# Changing a nanobody against a Clan AA aspartic protease

The target is a Clan AA aspartic protease from an Armatimonadota bacterium.

Target sequence: MEGVVRKLQAVIGIPFSILGRPDIVIEFVVDTGFSGELLLPKEAVEILGLPYQIDVMSTLADGVSRRVALHKATISWNGELLDVGVLATGNRPLLGTALLADHRLEIEFDEDSIVHVY

Starting nanobody, numbered sequentially along the chain: QVQLVESGGGLVQAGGSLRLSCTASGRSISDYTMAWFRQAPGKEREFLATVYWGDDSTYYMDSVKGRFTISRDKGKNTVYLQMDSLKPEDTAVYYCTALDLTPDMPLYWGQGTQVTVSS

The two are predicted to dock like this:
């Protein structure tokens, strides 16, 4: 699957499957410092109607553990439907290393360069 | 930057109806997923309903499903919340929001309109 470099950020569009409507594509910034699957701001998770699963403890870059709601989403990842966790926190869409496990991420940090995930 | 202005709030008796309007300027509402929230005094903000960009599909919280209807008129750049069968617990400030699905995922808020439902 492929993405694009914009403003020195690797951006990957991920199709979300929401029951009863056409898929929507959400653009995520790849963050290799994030160990989860996906992360969206709390209000975005609510507006998109992603079902709540459970609260988890999440430790962010500041080293502080916080209770954060984990939601469920069905996405298209490398041509296959996956059920993934979405942490309802932060202020931007992040794609973490749990979703990149067993993949090769290649990025050339030039504007409009292709991001590759094998 | 989109600017959102809510209107149509007021005092209504229980069982009554109101229609809220949210008029956008600066950008088209077609570029956003539009939603309504409310906040009662001393309570956290509560998500109510969404109308998705593109196809006008909708999503509602169970607490308002069947009583509230979100809709939009792209020609007037306006989103509506039709509220029927109002209850005293619906008393709150109602906020319109616009969610941009770009990588920064900005969320824009209106200033709110007060709805008061008397028993």
């Amino acid at each position: 699957m492929e993405g694009v470099v914009r403003k020195l950020q690797a951006v990957i569009g991920i199709p979300f499957s929401i029951l009863g409507r056409p898929d929507i594509v959400i653009e995520f910034v790849v963050d290799t410092g994030f160990s989860g699957e996906l992360l969206l701001p709390k209000e975005a998770v609510e507006i998109l109607g992603l079902p709540y699963q459970i609260d988890v403890m999440s430790t962010l870059a500041d080293g502080v553990s916080r209770r954060v709601a984990l939601h469920k989403a069905t996405i298209s990842w490398n041509g296959e439907l996956l059920d993934v966790g979405v942490l309802a926190t932060g202020n931007r869409p992040l794609l973490g290393t749990a979703l990149l496990a067993d993949h090769r991420l290649e990025i050339e940090f030039d504007e409009d360069s292709i991001v590759h995930v094998y | 930057q989109v600017q959102l202005v809510e209107s149509g709030g007021g005092l209504v008796q229980a069982g009554g109806s109101l229609r809220l309007s949210c008029t956008a300027s600066g950008r088209s509402i077609s570029d956003y997923t539009m939603a309504w929230f409310r906040q009662a005094p001393g309570k956290e903000r509560e998500f109510l309903a969404t109308v998705y960009w593109g196809d006008d599909s909708t999503y509602y919280m169970d607490s308002v499903k069947g009583r509230f209807t979100i809709s939009r008129d792209k020609g007037k750049n306006t989103v509506y919340l039709q509220m029927d069968s109002l209850k005293p617990e619906d008393t709150a400030v109602y906020y319109c929001t616009a969610l941009d699905l770009t990588p920064d995922m900005p969320l824009y808020w209106g200033q709110g309109t007060q709805v008061t439902v008397s028993s």

Nothing here is measured in the lab: every structure and effect is a computer prediction.

## Mutant 1: p.Trp53Met

The binder's Trp53, in CDR2, rests against target Ile24. Can methionine do the same job?

Result: Predicted affinity is much lower than for the starting design, which remains the reference. Met53 finds no stable partner, and binder Tyr52 loses target Leu48. The broad ring probably supports this loop better than a flexible chain can.

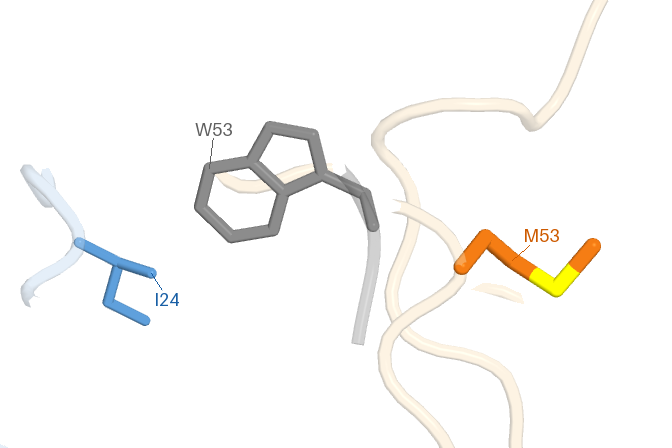
Position 53 with p.Trp53Met near target Ile24, with the old side chain gray, the new one orange and target residues blue. Dashes in these pictures mark polar contacts in a single prediction; the text counts only contacts that most of the models share.

## Mutant 2: p.Leu101Ile

In CDR3, binder Leu101 only grazes target Glu27. What does moving its branch point do?

Result: Predicted affinity is essentially unchanged, so the reference stays. Ile101 meets target Ile24, but the two similar hydrophobic side chains seem interchangeable here.

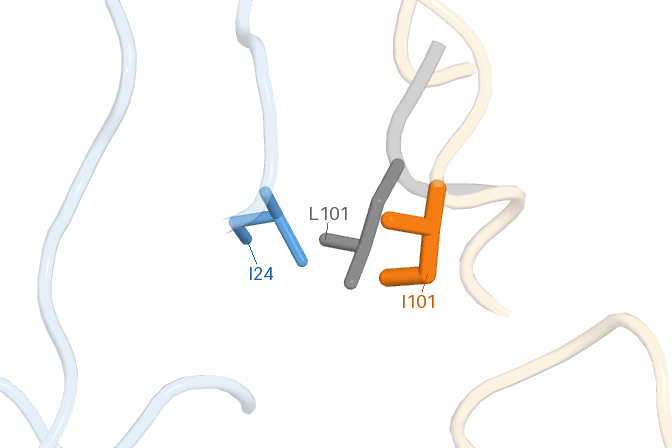
The p.Leu101Ile change near target Ile24, with the old binder overlaid on the new pose.

## Mutant 3: p.Leu99Val

Binder Leu99, also in CDR3, touches target Ala44 and Ile47 on a helix. How does a shorter side chain fare?

Result: The mutant is dropped, with far lower predicted affinity. Val99 reaches only Ile47, and binder Thr50 loses its hydrogen bond to that residue's backbone. Leucine's extra length probably helps seat the helix.

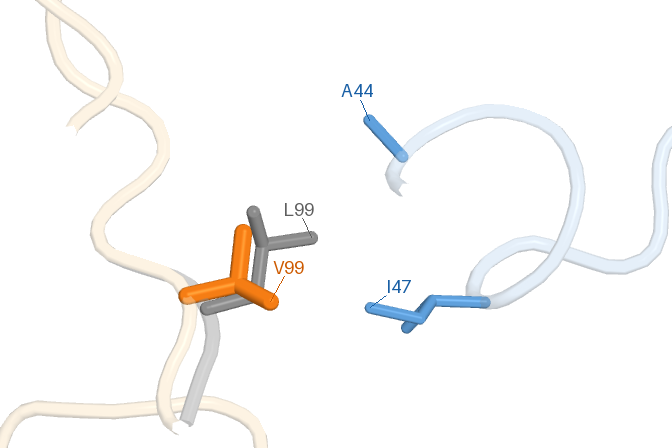
The p.Leu99Val change with target Ala44 and Ile47.

## Mutant 4: p.Tyr52Asp/p.Asp55Ser

In CDR2, binder Tyr52 contacts target Arg21 and Leu48 and hydrogen-bonds to the Leu48 backbone, while binder Asp55 forms a salt bridge with Arg21. What if the charge moves to position 52?

Result: Predicted affinity is lower, and the reference stands. Asp52 takes over the salt bridge and Ser55 touches target Pro22, but the Leu48 contacts and the hydrogen bond from binder Thr50 disappear. The cost cannot be assigned to either change alone.

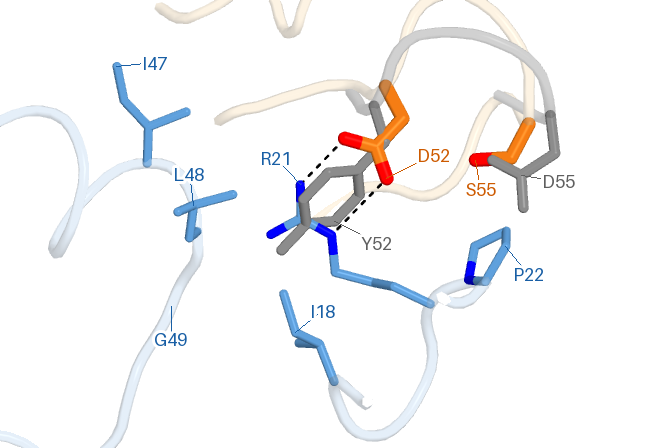
The p.Tyr52Asp/p.Asp55Ser changes with target Arg21, Pro22 and Leu48.

## Mutant 5: p.Tyr59Glu

The ring of binder Tyr59, in CDR2, lies against target Gly49. What happens with an acid here?

Result: Glutamate gives lower predicted affinity and is not kept. It makes no lasting target contact. A flat ring likely covers the exposed backbone of a glycine better than a charged chain does.

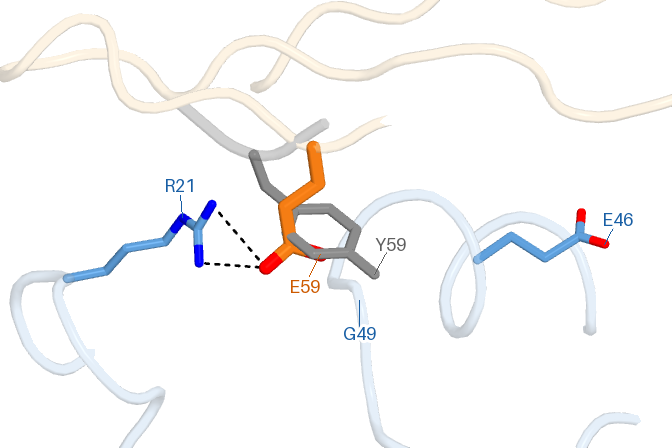
The p.Tyr59Glu change near target Arg21, Glu46 and Gly49.

## Mutant 6: p.Tyr52Glu

Binder Tyr52 spans target Arg21 and Leu48. Does a negative charge suit a site beside arginine?

Result: Predicted affinity is much lower, leaving the reference in place. Glu52 forms a salt bridge with Arg21 but misses Leu48, and binder Tyr59 leaves target Gly49. The ion pair apparently cannot repay these losses.

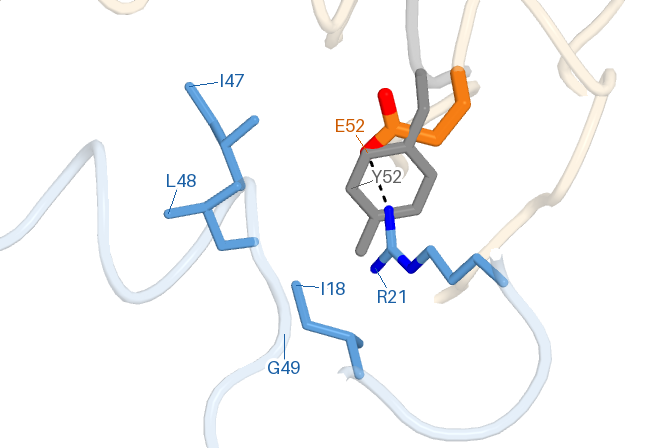
The p.Tyr52Glu change with target Arg21 and Leu48.

## Mutant 7: p.Ala35Leu

Binder Ala35, in CDR1, touches target Ile47. How does a larger hydrophobic residue do?

Result: Far lower predicted affinity rules it out. The complex cannot be modelled reliably, so new contacts are unknown. Leucine may crowd the space that Ile47 occupies.

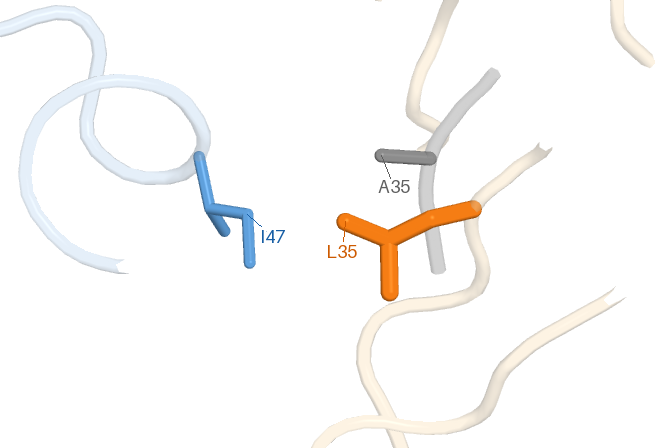
The p.Ala35Leu change beside target Ile47.

## Mutant 8: p.Thr50Ile/p.Tyr52Phe

Binder Thr50, in CDR2, touches target Ile47 and hydrogen-bonds to its backbone, as binder Tyr52 does with target Leu48. What if both lose their hydroxyl groups?

Result: The pair is discarded, as predicted affinity is much lower. No dependable binding pose emerges. Lost hydrogen bonds or added bulk at position 50 could be responsible, but the changes are not tested separately.

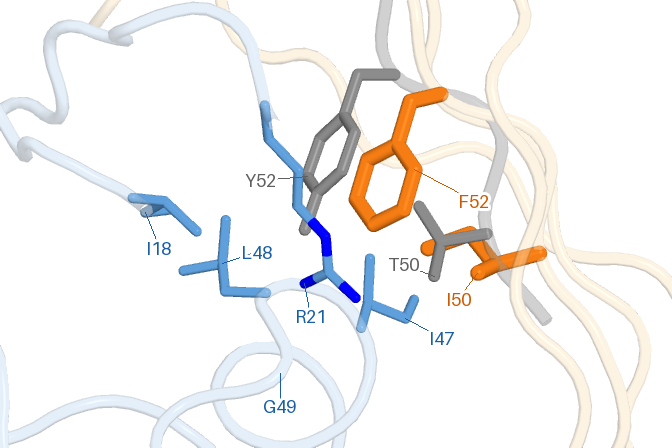
The p.Thr50Ile/p.Tyr52Phe changes near target Arg21, Ile47 and Leu48.

## Mutant 9: p.Thr50Asp

Binder Thr50 offers target Ile47 both a hydroxyl and a small nonpolar surface. Can aspartate stand in?

Result: Predicted affinity is far lower, and the reference holds. Asp50 pairs with target Arg21 instead of Ile47, while binder Tyr52 and Tyr59 lose target Leu48 and Gly49, respectively. A carboxylate probably suits this hydrophobic spot poorly, and it cannot donate threonine's hydrogen bond.

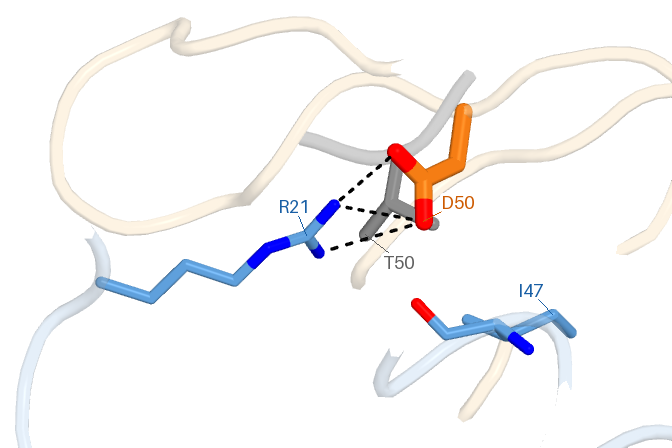
The p.Thr50Asp change with target Arg21 and Ile47.

## Mutant 10: p.Asp55Phe/p.Leu101Ile

Binder Asp55 pairs with target Arg21, and binder Leu101 brushes target Glu27. What follows from an aromatic ring at 55 together with isoleucine at 101?

Result: This mutant has much lower predicted affinity and is set aside. Phe55 touches target Pro22, and Ile101 touches target Ile24. Since p.Leu101Ile alone is neutral, phenylalanine is the likely cause, perhaps because a large nonpolar ring fits badly near Arg21.

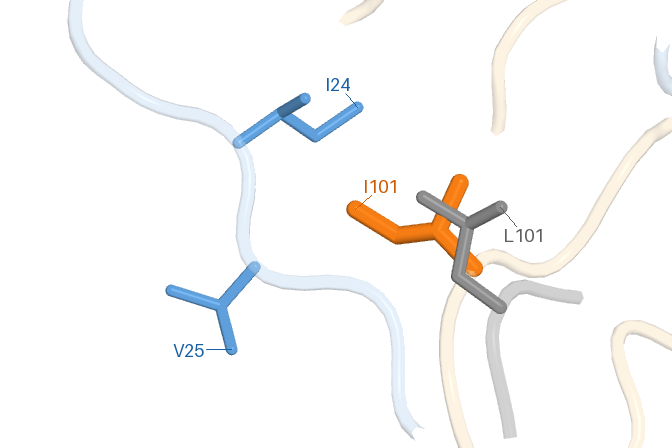
The p.Leu101Ile change with target Ile24 and Val25.

## Mutant 11: p.Thr50His/p.Tyr52Gly

Binder Thr50 and Tyr52 hold the backbone of target Ile47 and Leu48. What if the first grows and the second loses its side chain?

Result: Predicted affinity is lower, so neither change is kept. His50 touches Ile47 and hydrogen-bonds to target Arg21, while Gly52 has no steady partner. Binder Trp53 gains contacts with Ile47 and Leu48, which may partly compensate.

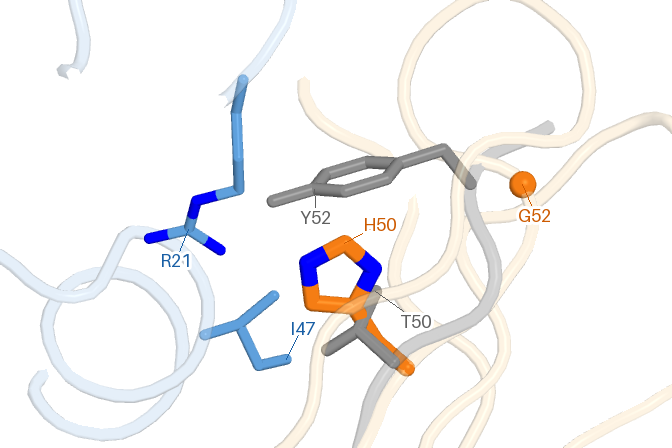
The p.Thr50His/p.Tyr52Gly changes with target Arg21 and Ile47, with the old binder overlaid on the new pose.

## Mutant 12: p.Leu107Tyr

Binder Leu107, in CDR3, lies against target Glu43. How does tyrosine compare?

Result: With tyrosine, predicted affinity is much lower, and the reference is unchanged. The binder's placement becomes uncertain, possibly because the ring is too bulky beside the target helix.

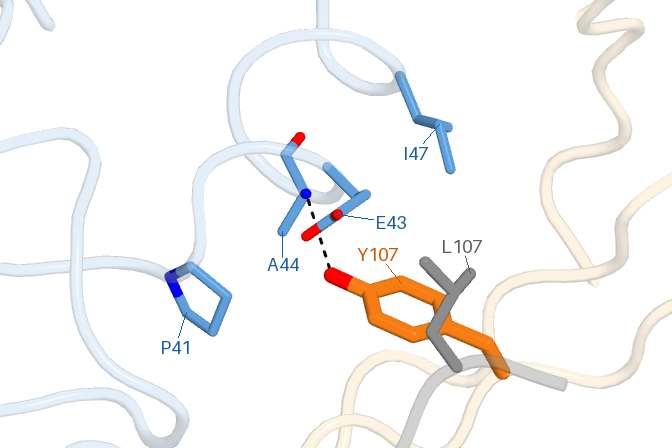
The p.Leu107Tyr change near target Pro41, Glu43, Ala44 and Ile47.

## Mutant 13: p.Asp55Glu

Binder Asp55 makes a salt bridge with target Arg21. What does one more methylene group do?

Result: Predicted affinity is higher, and this mutant becomes the reference. Glu55 gives up the salt bridge and only skims target Pro22, so that ion pair is dispensable. Binder Leu101 gains target Ile24 and binder Leu107 gains target Ile47. Similar contacts appear in the neutral mutant 2, however, so they do not explain the gain.

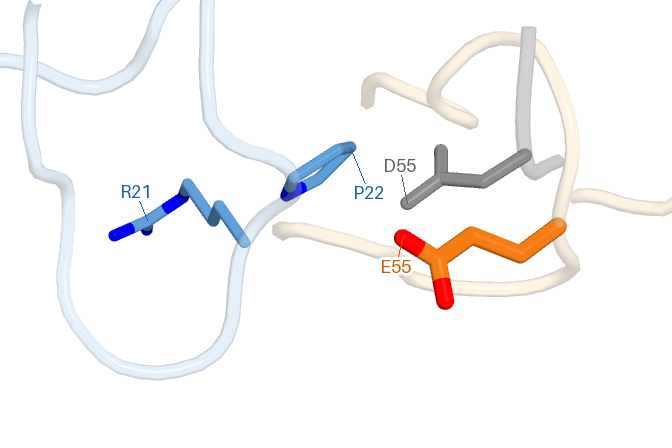
The p.Asp55Glu change with target Arg21 and Pro22.

## Mutant 14: p.Tyr52Val

In the new reference, binder Tyr52 touches target Arg21, Pro22 and Leu48, hydrogen-bonding to Arg21 and the Leu48 backbone. Is a small hydrophobic residue enough?

Result: Valine leaves predicted affinity lower and is not adopted. It touches only Arg21, and binder Thr50 loses its hydrogen bond to target Ile47. Tyrosine's reach probably helps hold this region together.

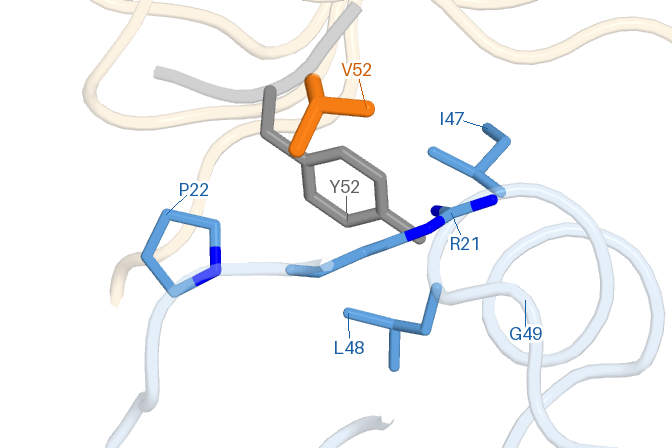
The p.Tyr52Val change with target Arg21, Pro22 and Leu48.

## Mutant 15: p.Ala35Lys

The methyl group of binder Ala35 meets target Ile47. What about a long, charged side chain?

Result: Predicted affinity is far lower, and the reference stays. No trustworthy pose is found. As with leucine, size is a plausible cause, and burying a charge could add to the cost.

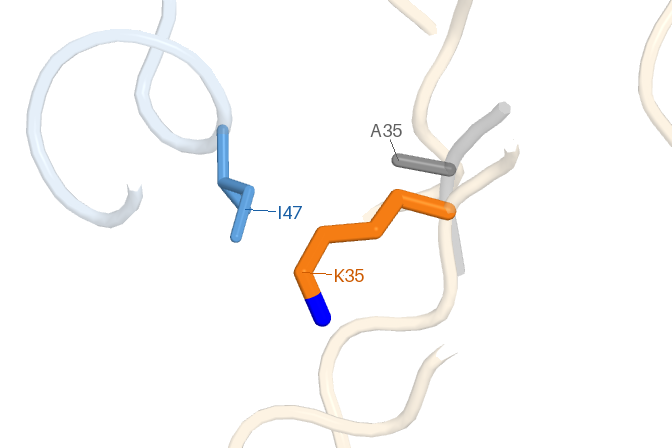
The p.Ala35Lys change beside target Ile47.

## Mutant 16: p.Tyr59Val

Binder Tyr59 now contacts both target Arg21 and Gly49. Can valine replace the ring?

Result: Much lower predicted affinity excludes this change. Val59 keeps no regular contact with the target. Together with the glutamate mutant, this suggests that the site favors a large, flat side chain.

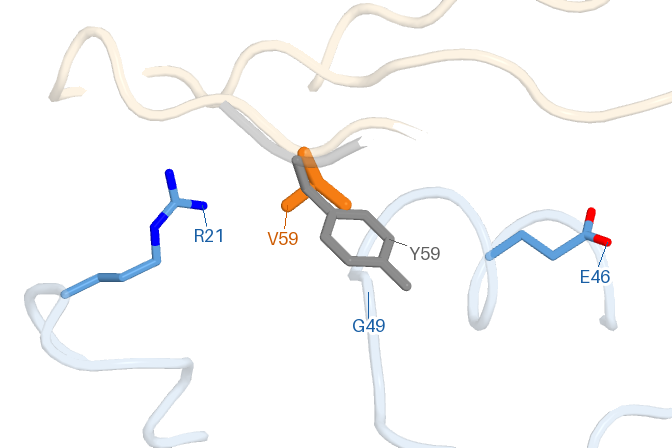
The p.Tyr59Val change near target Arg21, Glu46 and Gly49.

## Mutant 17: p.Ala35Ile/p.Tyr52Val

Binder Ala35 touches target Ile47, and binder Tyr52 reaches target Arg21, Pro22 and Leu48. What comes of enlarging one and shrinking the other?

Result: Predicted affinity is much lower, and the pair is dropped. The pose is too uncertain to read. Val52 alone costs less, so Ile35 probably adds a penalty, in line with the other enlargements there.

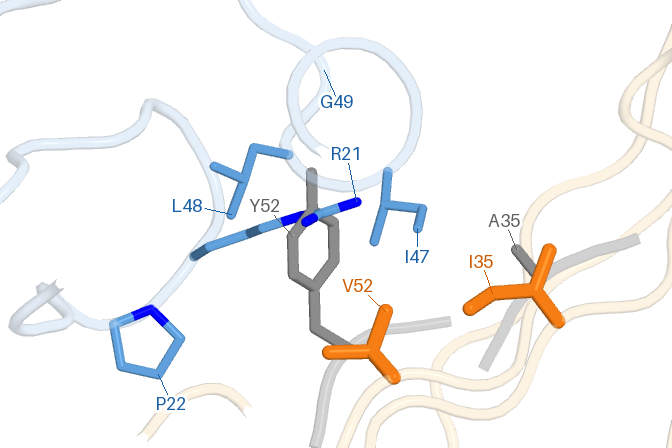
The p.Ala35Ile/p.Tyr52Val changes near target Arg21, Ile47 and Leu48.

## Mutant 18: p.Tyr52Val/p.Pro103Ala

Binder Tyr52 contacts target Arg21, Pro22 and Leu48, while binder Pro103, in CDR3, rests on target Glu27. What if both become smaller?

Result: The pair has higher predicted affinity, and both changes enter the reference. Val52 only grazes Arg21 and Pro22, and Ala103 lightly touches target Pro93. Binder Leu101 gains contact with target Ile26 and a backbone-to-backbone hydrogen bond with Glu27.

Because Val52 alone is unfavorable, the gain points to Ala103, at least in this combination. Removing proline's ring may let CDR3 settle along the target strand.

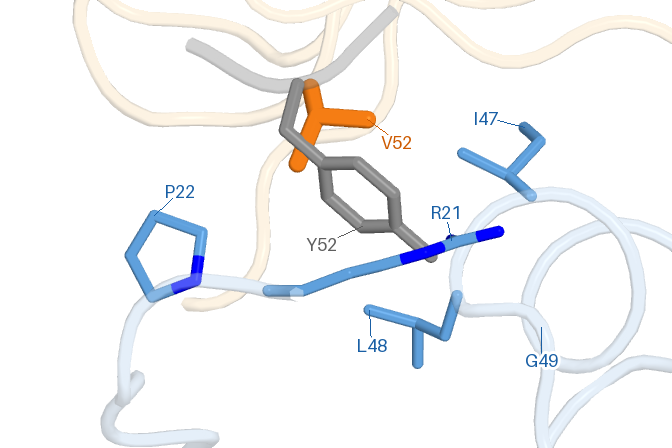
The p.Tyr52Val change with target Arg21, Pro22 and Leu48.

## Mutant 19: p.Thr33Val

In the current reference, binder Thr33 in CDR1 makes only slight contact with target Ile47. What does swapping its hydroxyl for a methyl do?

Result: Predicted affinity is higher, making this the reference. The pose shifts, Val33 sits against Ile47, and binder Thr50 regains its hydrogen bond to the Ile47 backbone. Binder Tyr59 trades target Arg21 for Leu19. Two framework salt bridges are lost, from binder Glu44 to target Lys42 and from binder Arg45 to target Glu43. A better hydrophobic fit around Ile47 likely outweighs them.

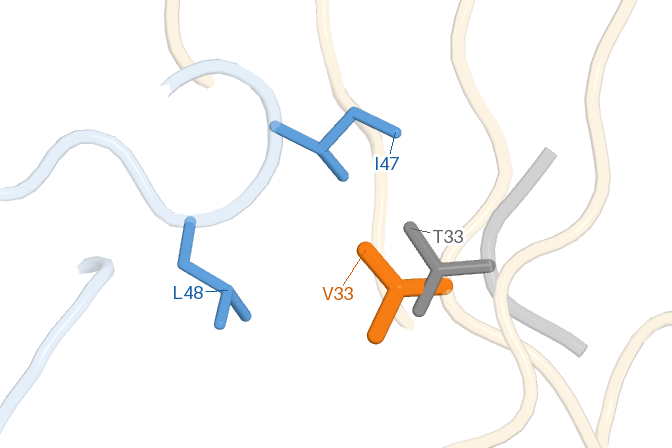
The p.Thr33Val change with target Ile47 and Leu48.

## The final design: p.Thr33Val/p.Tyr52Val/p.Asp55Glu/p.Pro103Ala

This is the best design overall, with a confidently modelled interface and much higher predicted affinity than the start.

Final sequence: QVQLVESGGGLVQAGGSLRLSCTASGRSISDYVMAWFRQAPGKEREFLATVVWGEDSTYYMDSVKGRFTISRDKGKNTVYLQMDSLKPEDTAVYYCTALDLTADMPLYWGQGTQVTVSS

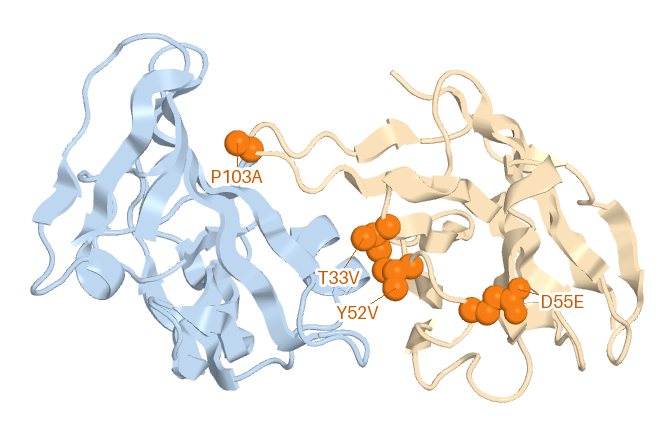
The final complex, with the target pale blue, the binder pale orange and side chains that differ from the start as orange spheres.

## What this target wants from a binder

The predictions favor a close, mostly hydrophobic pocket around target Ile47, formed by binder Val33, Ala35, Phe37, Phe47, Thr50, Leu99 and Leu107. They favor valine at 33, a very small residue at 35, threonine's hydroxyl at 50 and leucine at 99 and 107.

Beside this pocket, aromatic rings are preferred at binder Trp53, against target Arg21 and Ile24, and at binder Tyr59, against target Leu19 and Gly49. Glutamate is favored at binder position 55. Every replacement of binder Tyr52 lowers predicted affinity except valine paired with Ala103.

In CDR3, the favored design runs binder Leu101, Thr102 and Ala103 along the target strand, with backbone hydrogen bonds from positions 101 and 103 to target Glu27. Binder Met105 covers target Leu40, Pro41 and Pro93.

The predictions argue against enlarging binder positions 35 or 107, shortening 99, removing the rings at 53 or 59, and placing phenylalanine at 55. They also disfavor acids at 50 or 52, where a salt bridge to target Arg21 comes at the expense of contacts around target Ile47 and Leu48.